# A nanobody on the strand face of a ubiquitin-like domain

## The covered surface

The binder covers a face of the target where exposed strands carry aromatic and greasy side chains. Acidic and glycine-rich loops border this face. The target is a ubiquitin-like domain-containing protein from Cuscuta sect. Cleistogrammica, and the binder is a nanobody of 123 residues. Every structure here is modelled, and whether a change strengthens, weakens or preserves binding is judged by computation, not by experiment.

Target sequence: MMMMMMMVAVEILTGRWFNVLLGDGATVLDLKKEICVQDKQLPRDRLVLVMDGGGEEQCLMSDDGALLADYGVGDGSHVYLFFTLPPSATSHC

Starting binder sequence: QVQLVESGGGLVQAGGSLRLSCAASGSISSKAIPGWYRQAPGKERELVAAILTRDLAEYADSVKGRFTISRDNAKNTVYLQMNSLKPEDTAVYYCNFKELRRTPYEPDDGNYWGKGTPVTVSS

Here is the predicted structure of the unmutated complex.
Amino acid sequence: MMMMMMMVAVEILTGRWFNVLLGDGATVLDLKKEICVQDKQLPRDRLVLVMDGGGEEQCLMSDDGALLADYGVGDGSHVYLFFTLPPSATSHC
Amino acid sequence: QVQLVESGGGLVQAGGSLRLSCAASGSISSKAIPGWYRQAPGKERELVAAILTRDLAEYADSVKGRFTISRDNAKNTVYLQMNSLKPEDTAVYYCNFKELRRTPYEPDDGNYWGKGTPVTVSS
């Protein structure tokens, strides 16, 4: 069994971006957790990940339990980070 | 080629409202993310609002609850409703459409900017 890693670029709309290293079996939640490792100040429950899935609309990665690979995310992929409107209570990274 | 034309700016008293419009001409992807940015004199341009869908938007903390971004897909137009305006909202407001990239590359592509519409809020 071979352990495979992937590097995913994460960008916010203002143009700042950074790389995140993950195992190839990582979930959307795993990616959100790694984003929080990069910046402890982010409101974890407000993170939304979006990518260009090649179709007519953006791909919203709304299922935290889904594999990144199920959304077509792999090594060299580029995802965008949005922040939803806050709920009445927010947990931070 | 794409051109963005903002309208609706002007002078308004504190507590007042304005509605900004941005009409896109030419071909722009239906996947592009519309947004509004602003720049006050001596400050950097900042994100005000951006909309992915009618149910999902990002707002600057300073405008939450007062500003609402919306989109008319049929007219390729984005709006910013600005209520309860304050003098600190005074800035030039810029419309933006950002086309998402599939992989990271060198210098930024896919940003389309308007020329800006000035908003002045007097006390």

Residues are numbered sequentially along each chain. In the starting model, binder CDR1 and CDR2 lie over target Phe82, Phe83 and the loop from Asp52 to Gln58, while CDR3 runs along target His78 and Tyr80. Each candidate below is compared with the parent sequence, meaning the best design so far.

## CDR2 position 58 and the CDR3 arginines

It would seem that p.Glu58Gln leaves affinity for the target where it was, and the parent sequence stands. Binder Glu58, in CDR2, packs against target Phe83; Gln58 packs against both Phe82 and Phe83. Elsewhere, binder Tyr37 gains contact with target Thr14, while binder Leu56 loses Leu60. Glutamine is close to glutamate in size but uncharged, so a negative charge is probably not essential here.

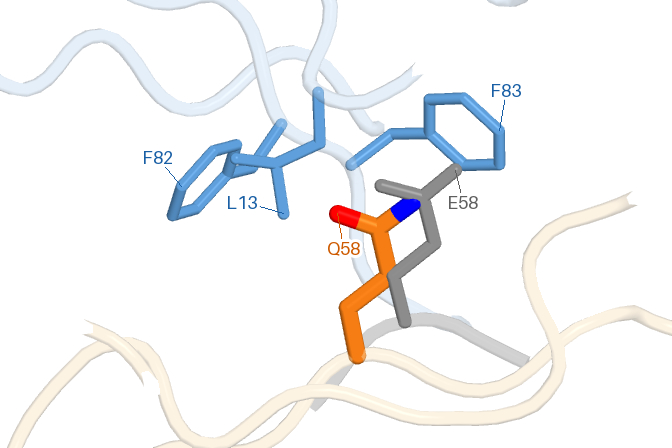
Close-up of p.Glu58Gln with target Leu13, Phe82 and Phe83 in blue, the old side chain in gray and the new one in orange. Throughout, dashed lines are the polar contacts of just the one model drawn; only those that persist from model to model count as bonds in the text.

Binding of the target by this binder after p.Glu58Trp + p.Lys98Val + p.Arg102Thr deteriorates sharply in the prediction, so the parent sequence is kept. In the parent, binder Lys98 forms a salt bridge with target Glu11 and packs on Tyr80, while binder Arg102 forms a salt bridge with target Asp52. The changed binder settles into no reliable position, which leaves no new contacts to read. Threonine cannot replace arginine's positive charge opposite Asp52, a likely contributor, but the three changes are not separated.

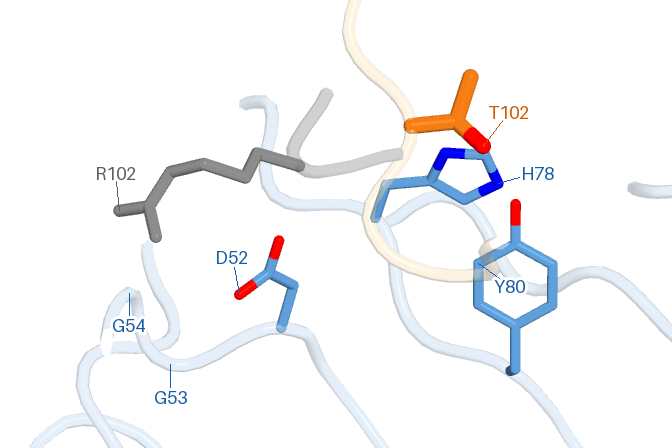
Close-up of p.Arg102Thr, laid onto the earlier design's pose, with target Asp52, Gly53, Gly54, His78 and Tyr80.

Swapped into the parent sequence, the p.Ile33Thr + p.Glu58Arg + p.Asp108Ser change impairs predicted binding to the target by a wide margin and is not carried forward. Binder Ile33, in CDR1, packs on target Phe82, and binder Asp108, in CDR3, sits near the like-charged Glu11. The model gives no trustworthy placement for the new side chains. Threonine is smaller and more polar than isoleucine, which may suit Phe82 less well, though no single change can be blamed.

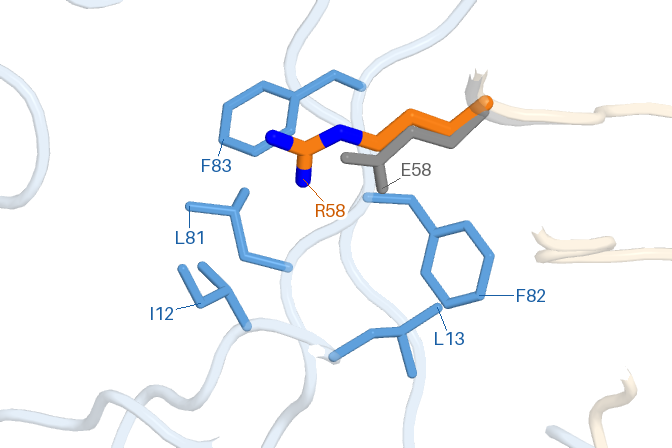
Close-up of p.Glu58Arg, laid onto the earlier design's pose, with target Ile12, Leu13, Leu81, Phe82 and Phe83.

With p.Glu58Ile, the binder is predicted to hold the target just as firmly, and the parent sequence remains in place. Ile58 makes only light contact with target Phe82 and Thr84, and binder Tyr59 loses Leu85. In return, binder Ile33 reaches target Gln58, Tyr37 reaches Leu13, and the backbone of Arg54 hydrogen-bonds to Glu57. These small gains and losses plausibly cancel.

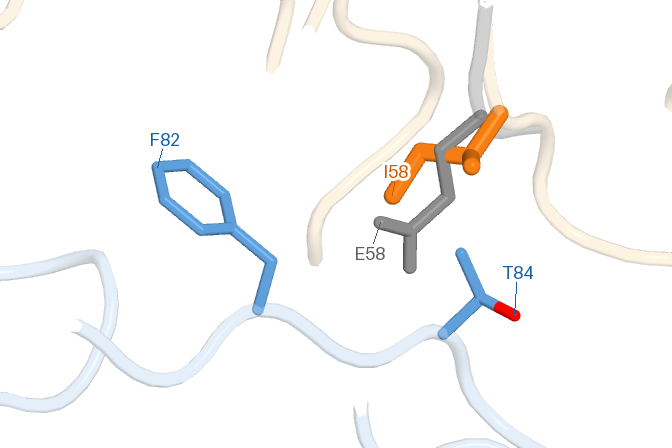
Close-up of p.Glu58Ile, with the old binder laid onto the new pose and target Phe82 and Thr84 drawn.

Our model suggests that p.Ser30Thr + p.Arg101Val + p.Arg102His severely hinders recognition of the target; the parent sequence is retained. Binder Ser30 hydrogen-bonds through its side chain to the backbone of target Glu56. Binder Arg101 pairs with target Glu11, packs on His78 and hydrogen-bonds to Tyr80, next to Arg102 at Asp52. No dependable new interface emerges. Valine carries no charge and cannot hydrogen-bond through its side chain, so part of the loss may lie there, but the combination hides each share.

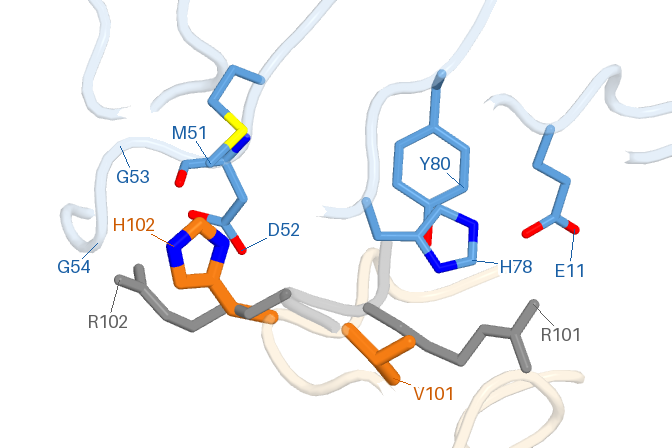
Close-up of p.Arg101Val + p.Arg102His with target Glu11, Met51, Asp52, Gly53, Gly54, His78 and Tyr80.

Computationally, the binder carrying p.Leu52Val + p.Leu100Glu + p.Arg102Ser binds far less favorably than the parent sequence, which stays as it is. Binder Leu52 packs on target Val50 and Phe82, and binder Leu100 packs on Tyr80. What replaces these contacts cannot be read, because the modelled placement is unreliable. Glutamate and serine together make this stretch of CDR3 more negative near target Asp52, a probable handicap, though the effect of valine remains unknown.

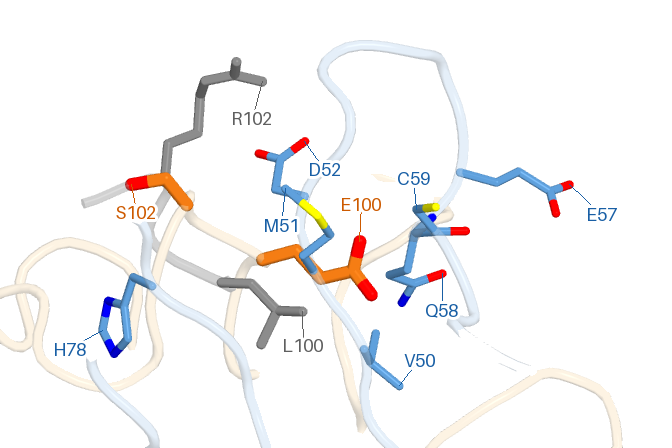
Close-up of p.Leu100Glu + p.Arg102Ser, laid onto the earlier design's pose, with target Val50, Met51, Asp52, Glu57, Gln58, Cys59 and His78.

## CDR3 positions 100 and 101 beside Tyr80

It would seem that p.Tyr59Lys + p.Leu100Ala + p.Asp108Leu leaves affinity for the target far lower, so none of the three is adopted. Binder Tyr59 packs on target Leu85 and Leu100 on Tyr80, while Asp108 sits near Glu11. The changed complex has no settled arrangement to compare. Alanine is much smaller than leucine and probably covers Tyr80 poorly, but the joint test does not prove that this is the cause.

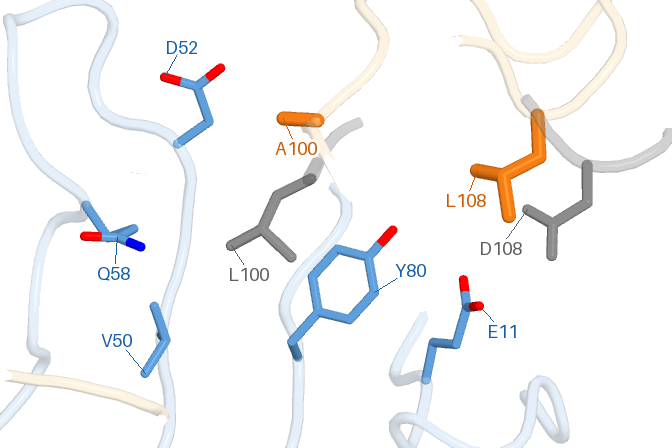
Close-up of p.Leu100Ala + p.Asp108Leu, laid onto the earlier design's pose, with target Glu11, Val50, Asp52, Gln58 and Tyr80.

Binding of the target by this binder after p.Leu100Ile + p.Arg101Asn is predicted to deteriorate greatly, and the parent sequence is unchanged. Isoleucine keeps the greasy character of Leu100, whereas asparagine is shorter than Arg101 and uncharged. That makes the loss of arginine's contacts with target Glu11, His78 and Tyr80 the likelier problem. This remains a guess, since the new pose is too uncertain to show what either residue does.

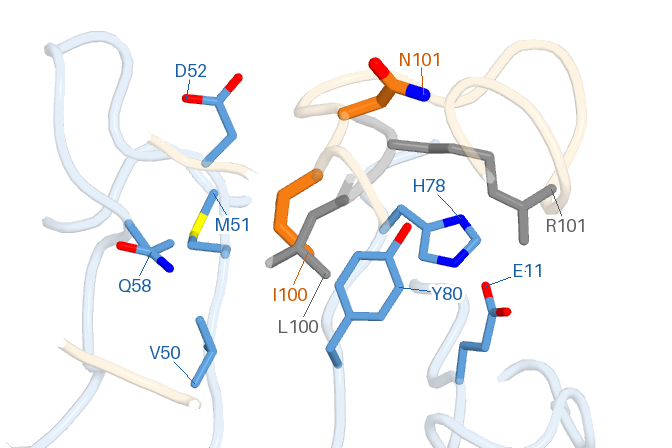
Close-up of p.Leu100Ile + p.Arg101Asn with target Glu11, Val50, Met51, Asp52, Gln58, His78 and Tyr80.

## CDR2 and position 104 at the Gly76 loop

Swapped into the parent sequence, the p.Leu52Ala + p.Pro104Thr change boosts predicted binding to the target, and both residues enter the new parent. Ala52 keeps contact with target Phe82 but gives up Val50. Pro104 packs on target Ala9 and His78; Thr104 keeps His78 and adds a backbone-to-backbone hydrogen bond with Gly76. The backbones of binder Ala32 and Thr53 also gain hydrogen bonds to target Gln58, while the salt bridge from Arg101 to Glu11 disappears. Proline's backbone has less hydrogen-bonding capacity than threonine's, which may explain the new bond, but the benefit cannot be divided between the two changes.

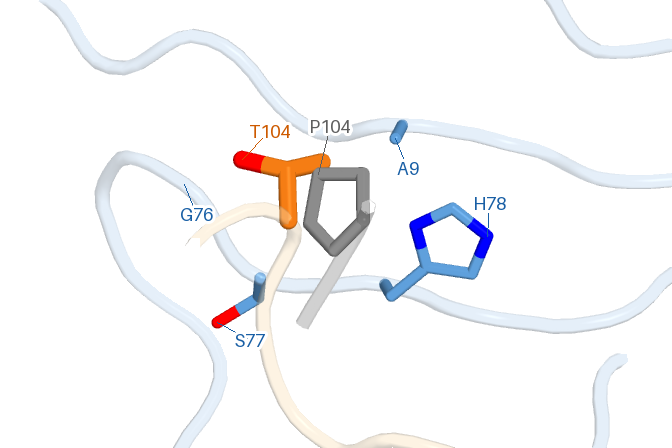
Close-up of p.Pro104Thr with target Ala9, Gly76, Ser77 and His78.

With p.Thr53Gln + p.Arg54Lys + p.Lys98Tyr, the binder is predicted to hold the target much less firmly, and the parent sequence is kept. Gln53 retains the backbone hydrogen bond to target Gln58 and adds one from its side chain to that residue's backbone, but loses Glu57. Lys54 still packs on Leu60, as Arg54 does. Tyr98 packs on target Leu13 and Tyr80 but cannot replace lysine's charge pairing with Glu11. Binder Thr104 also loses His78. These contacts explain only part of so large a drop.

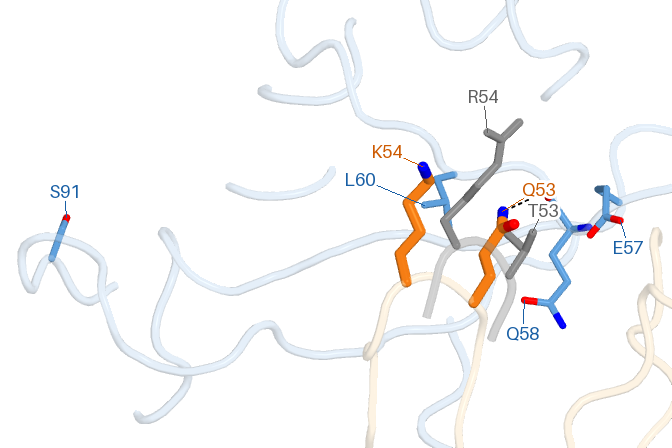
Close-up of p.Thr53Gln + p.Arg54Lys with target Glu57, Gln58, Leu60 and Ser91.

Our model suggests that p.Arg101His hinders recognition of the target, so Arg101 stays in the parent sequence. His101 preserves the backbone hydrogen bond to target Tyr80 but loses the packing on His78. Histidine's side chain is shorter than arginine's, which probably costs that contact. Because this change is tested alone, the predicted loss belongs to position 101.

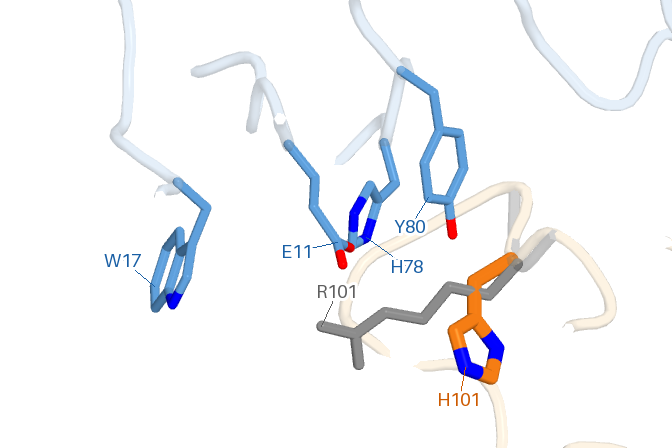
Close-up of p.Arg101His with target Glu11, Trp17, His78 and Tyr80.

Computationally, the binder carrying p.Ala32Ser + p.Arg54Pro + p.Thr104Ala binds unfavorably compared with the parent sequence, which is left alone. Ser32 keeps the backbone hydrogen bond to target Gln58. Pro54 makes no lasting contact, whereas Arg54 packs on Leu60. Ala104 retains the backbone bond with Gly76 but no longer packs on His78, probably because its side chain is smaller than threonine's. The backbone bond to Gln58 moves from binder Thr53 to Ala52.

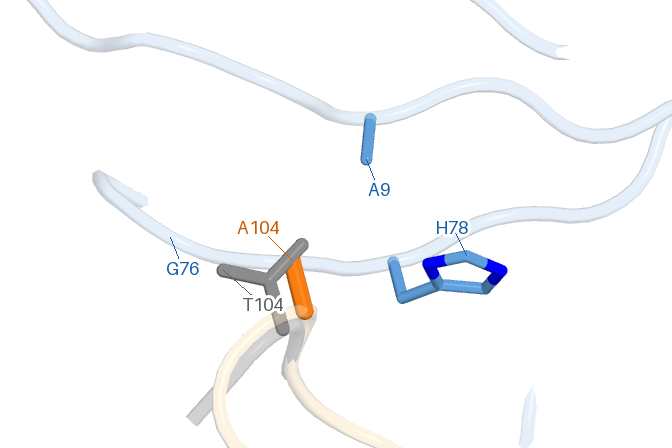
Close-up of p.Thr104Ala, from the candidate with p.Ala32Ser and p.Arg54Pro, with target Ala9, Gly76 and His78.

It would seem that p.Arg54Pro + p.Thr104Ala leaves affinity for the target lower, and the parent sequence holds. Contact with Leu60 from position 54 and with His78 from position 104 is lost again. The backbones of binder Lys31, Ala32 and Thr53 also lose their hydrogen bonds to target Gln58, while binder Leu56 gains Leu60. Proline lacks arginine's long side chain, a plausible reason for the missing contact at 54. Ser32 is evidently not needed for a predicted loss, but the shares of Pro54 and Ala104 stay unresolved.

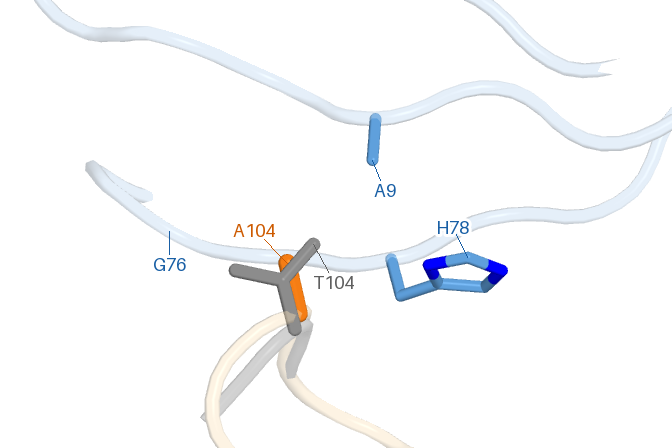
Close-up of p.Thr104Ala, from the candidate with p.Arg54Pro, with target Ala9, Gly76 and His78.

Binding of the target by this binder after p.Thr104Tyr improves in the prediction, and Tyr104 joins the parent sequence. Thr104 packs on target His78; Tyr104 packs instead on Met7, Val8, Ala9 and Gly76, and its side chain hydrogen-bonds to the backbone of Met7. The backbone bond with Gly76 survives. Neighboring Thr103 gains a side-chain bond to the Gly76 backbone, although Arg101 loses its packing on His78. Tyrosine's larger aromatic side chain probably covers more of this surface, and here the change stands alone.

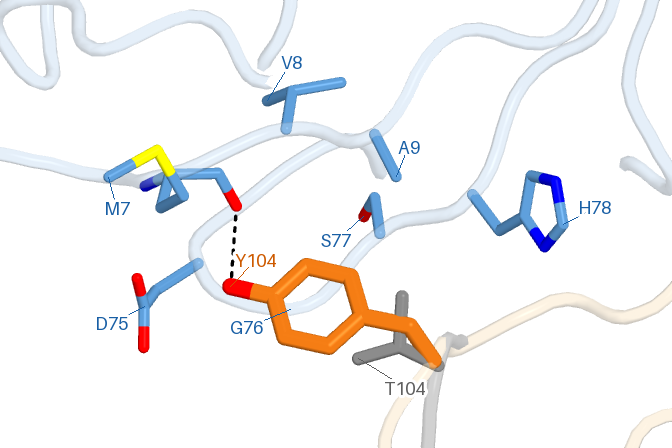
Close-up of p.Thr104Tyr with target Met7, Val8, Ala9, Asp75, Gly76, Ser77 and His78.

## Positions 58, 100 and 103 around the strand face

Swapped into the parent sequence, the p.Glu58Val + p.Leu100Met + p.Thr103Tyr change boosts predicted binding to the target, and all three residues are carried forward. Glu58 packs on target Phe82 and Phe83 and hydrogen-bonds to the Phe83 backbone; Val58 gives up that bond but adds Ile12. Leu100 touches Met51 and Tyr80, while Met100 also reaches Val50, Asp52 and Gln58. Tyr103 packs on Gly76 in place of threonine's hydrogen bond. Binder Tyr104 gains His78 but loses its bond to Met7. Valine's greasy side chain plausibly suits the phenylalanines, though credit belongs only to the set.

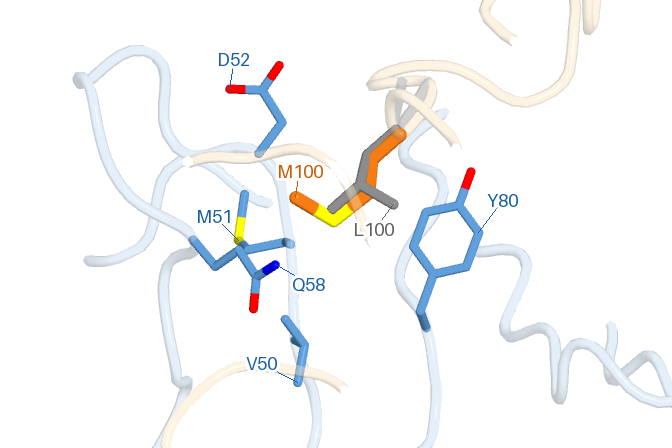
Close-up of p.Leu100Met with target Val50, Met51, Asp52, Gln58 and Tyr80.

## Lys31 and Leu56 at opposite edges

With p.Lys31Tyr + p.Leu56Gln, the binder is predicted to hold the target far less firmly, and neither change is accepted. Lys31 forms a salt bridge with target Asp52 and packs along Gly55, Glu56, Glu57 and Gln58. Leu56 packs on Val48, Leu60, Phe82 and Thr84. No convincing pose shows what the new residues do. Tyrosine lacks lysine's positive charge, a likely cost in this acidic loop, but the contribution of Gln56 is not isolated.

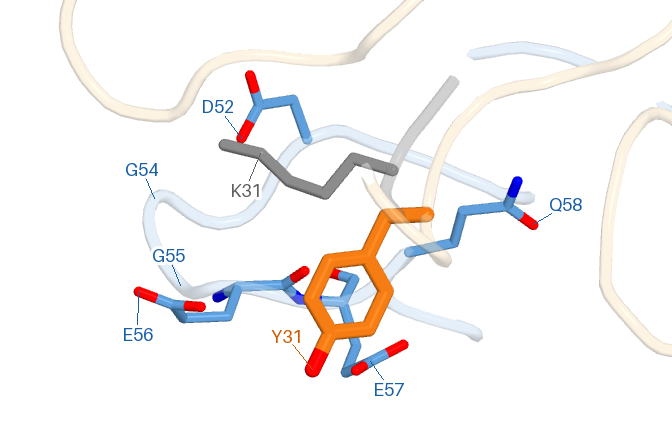
Close-up of p.Lys31Tyr, laid onto the earlier design's pose, with target Asp52, Gly54, Gly55, Glu56, Glu57 and Gln58.

## The complete interface

The best design overall is the parent sequence that emerges from p.Glu58Val + p.Leu100Met + p.Thr103Tyr. Relative to the start it carries p.Leu52Ala + p.Glu58Val + p.Leu100Met + p.Thr103Tyr + p.Pro104Tyr, and its predicted binding is far stronger.

Final binder sequence: QVQLVESGGGLVQAGGSLRLSCAASGSISSKAIPGWYRQAPGKERELVAAIATRDLAVYADSVKGRFTISRDNAKNTVYLQMNSLKPEDTAVYYCNFKEMRRYYYEPDDGNYWGKGTPVTVSS

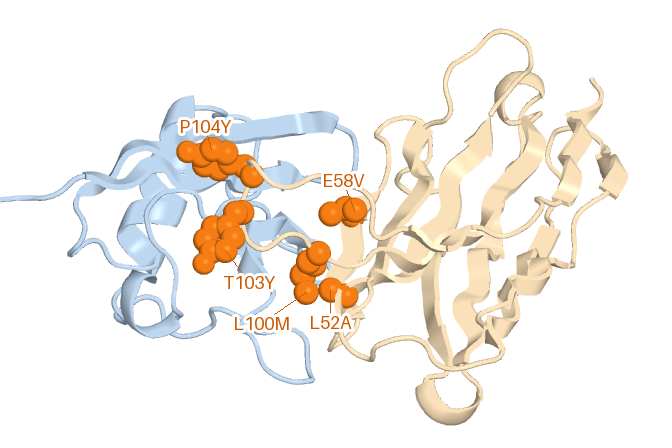
The whole final complex, with the target in pale blue, the binder in pale orange and the side chains that differ from the start as orange spheres.

## What this target wants from a binder

The predictions favor positive charge facing the acidic loop: Lys31 and Arg102 both lie against target Asp52, and every candidate that replaces either one falls far behind, though always alongside other changes. Arg101 deserves protection on firmer grounds, because histidine alone weakens predicted binding there. Keeping Lys98 is also prudent, although its replacements are tested only in combinations.

At position 104, the predictions favor a large aromatic side chain over the Gly76 loop and the neighboring strand. Tyrosine helps on its own, while alanine appears only in weaker candidates. Position 100 seems to want a greasy side chain long enough to cover Tyr80: methionine belongs to a successful set, whereas glutamate and alanine belong to failing ones.

Across Phe82 and Phe83, position 58 is forgiving. Glutamate, glutamine and isoleucine perform alike in the starting background, and valine works within a favorable set. Tryptophan and arginine occur only in failing combinations, so their own effects are unknown. Small Ala52 is acceptable beside Phe82, and greasy Ile33 and Leu56 are sensible to keep. At position 54, a long side chain that reaches Leu60 looks safer than proline. The main things to avoid are losing positive charge near Asp52 and shrinking the side chain at position 104.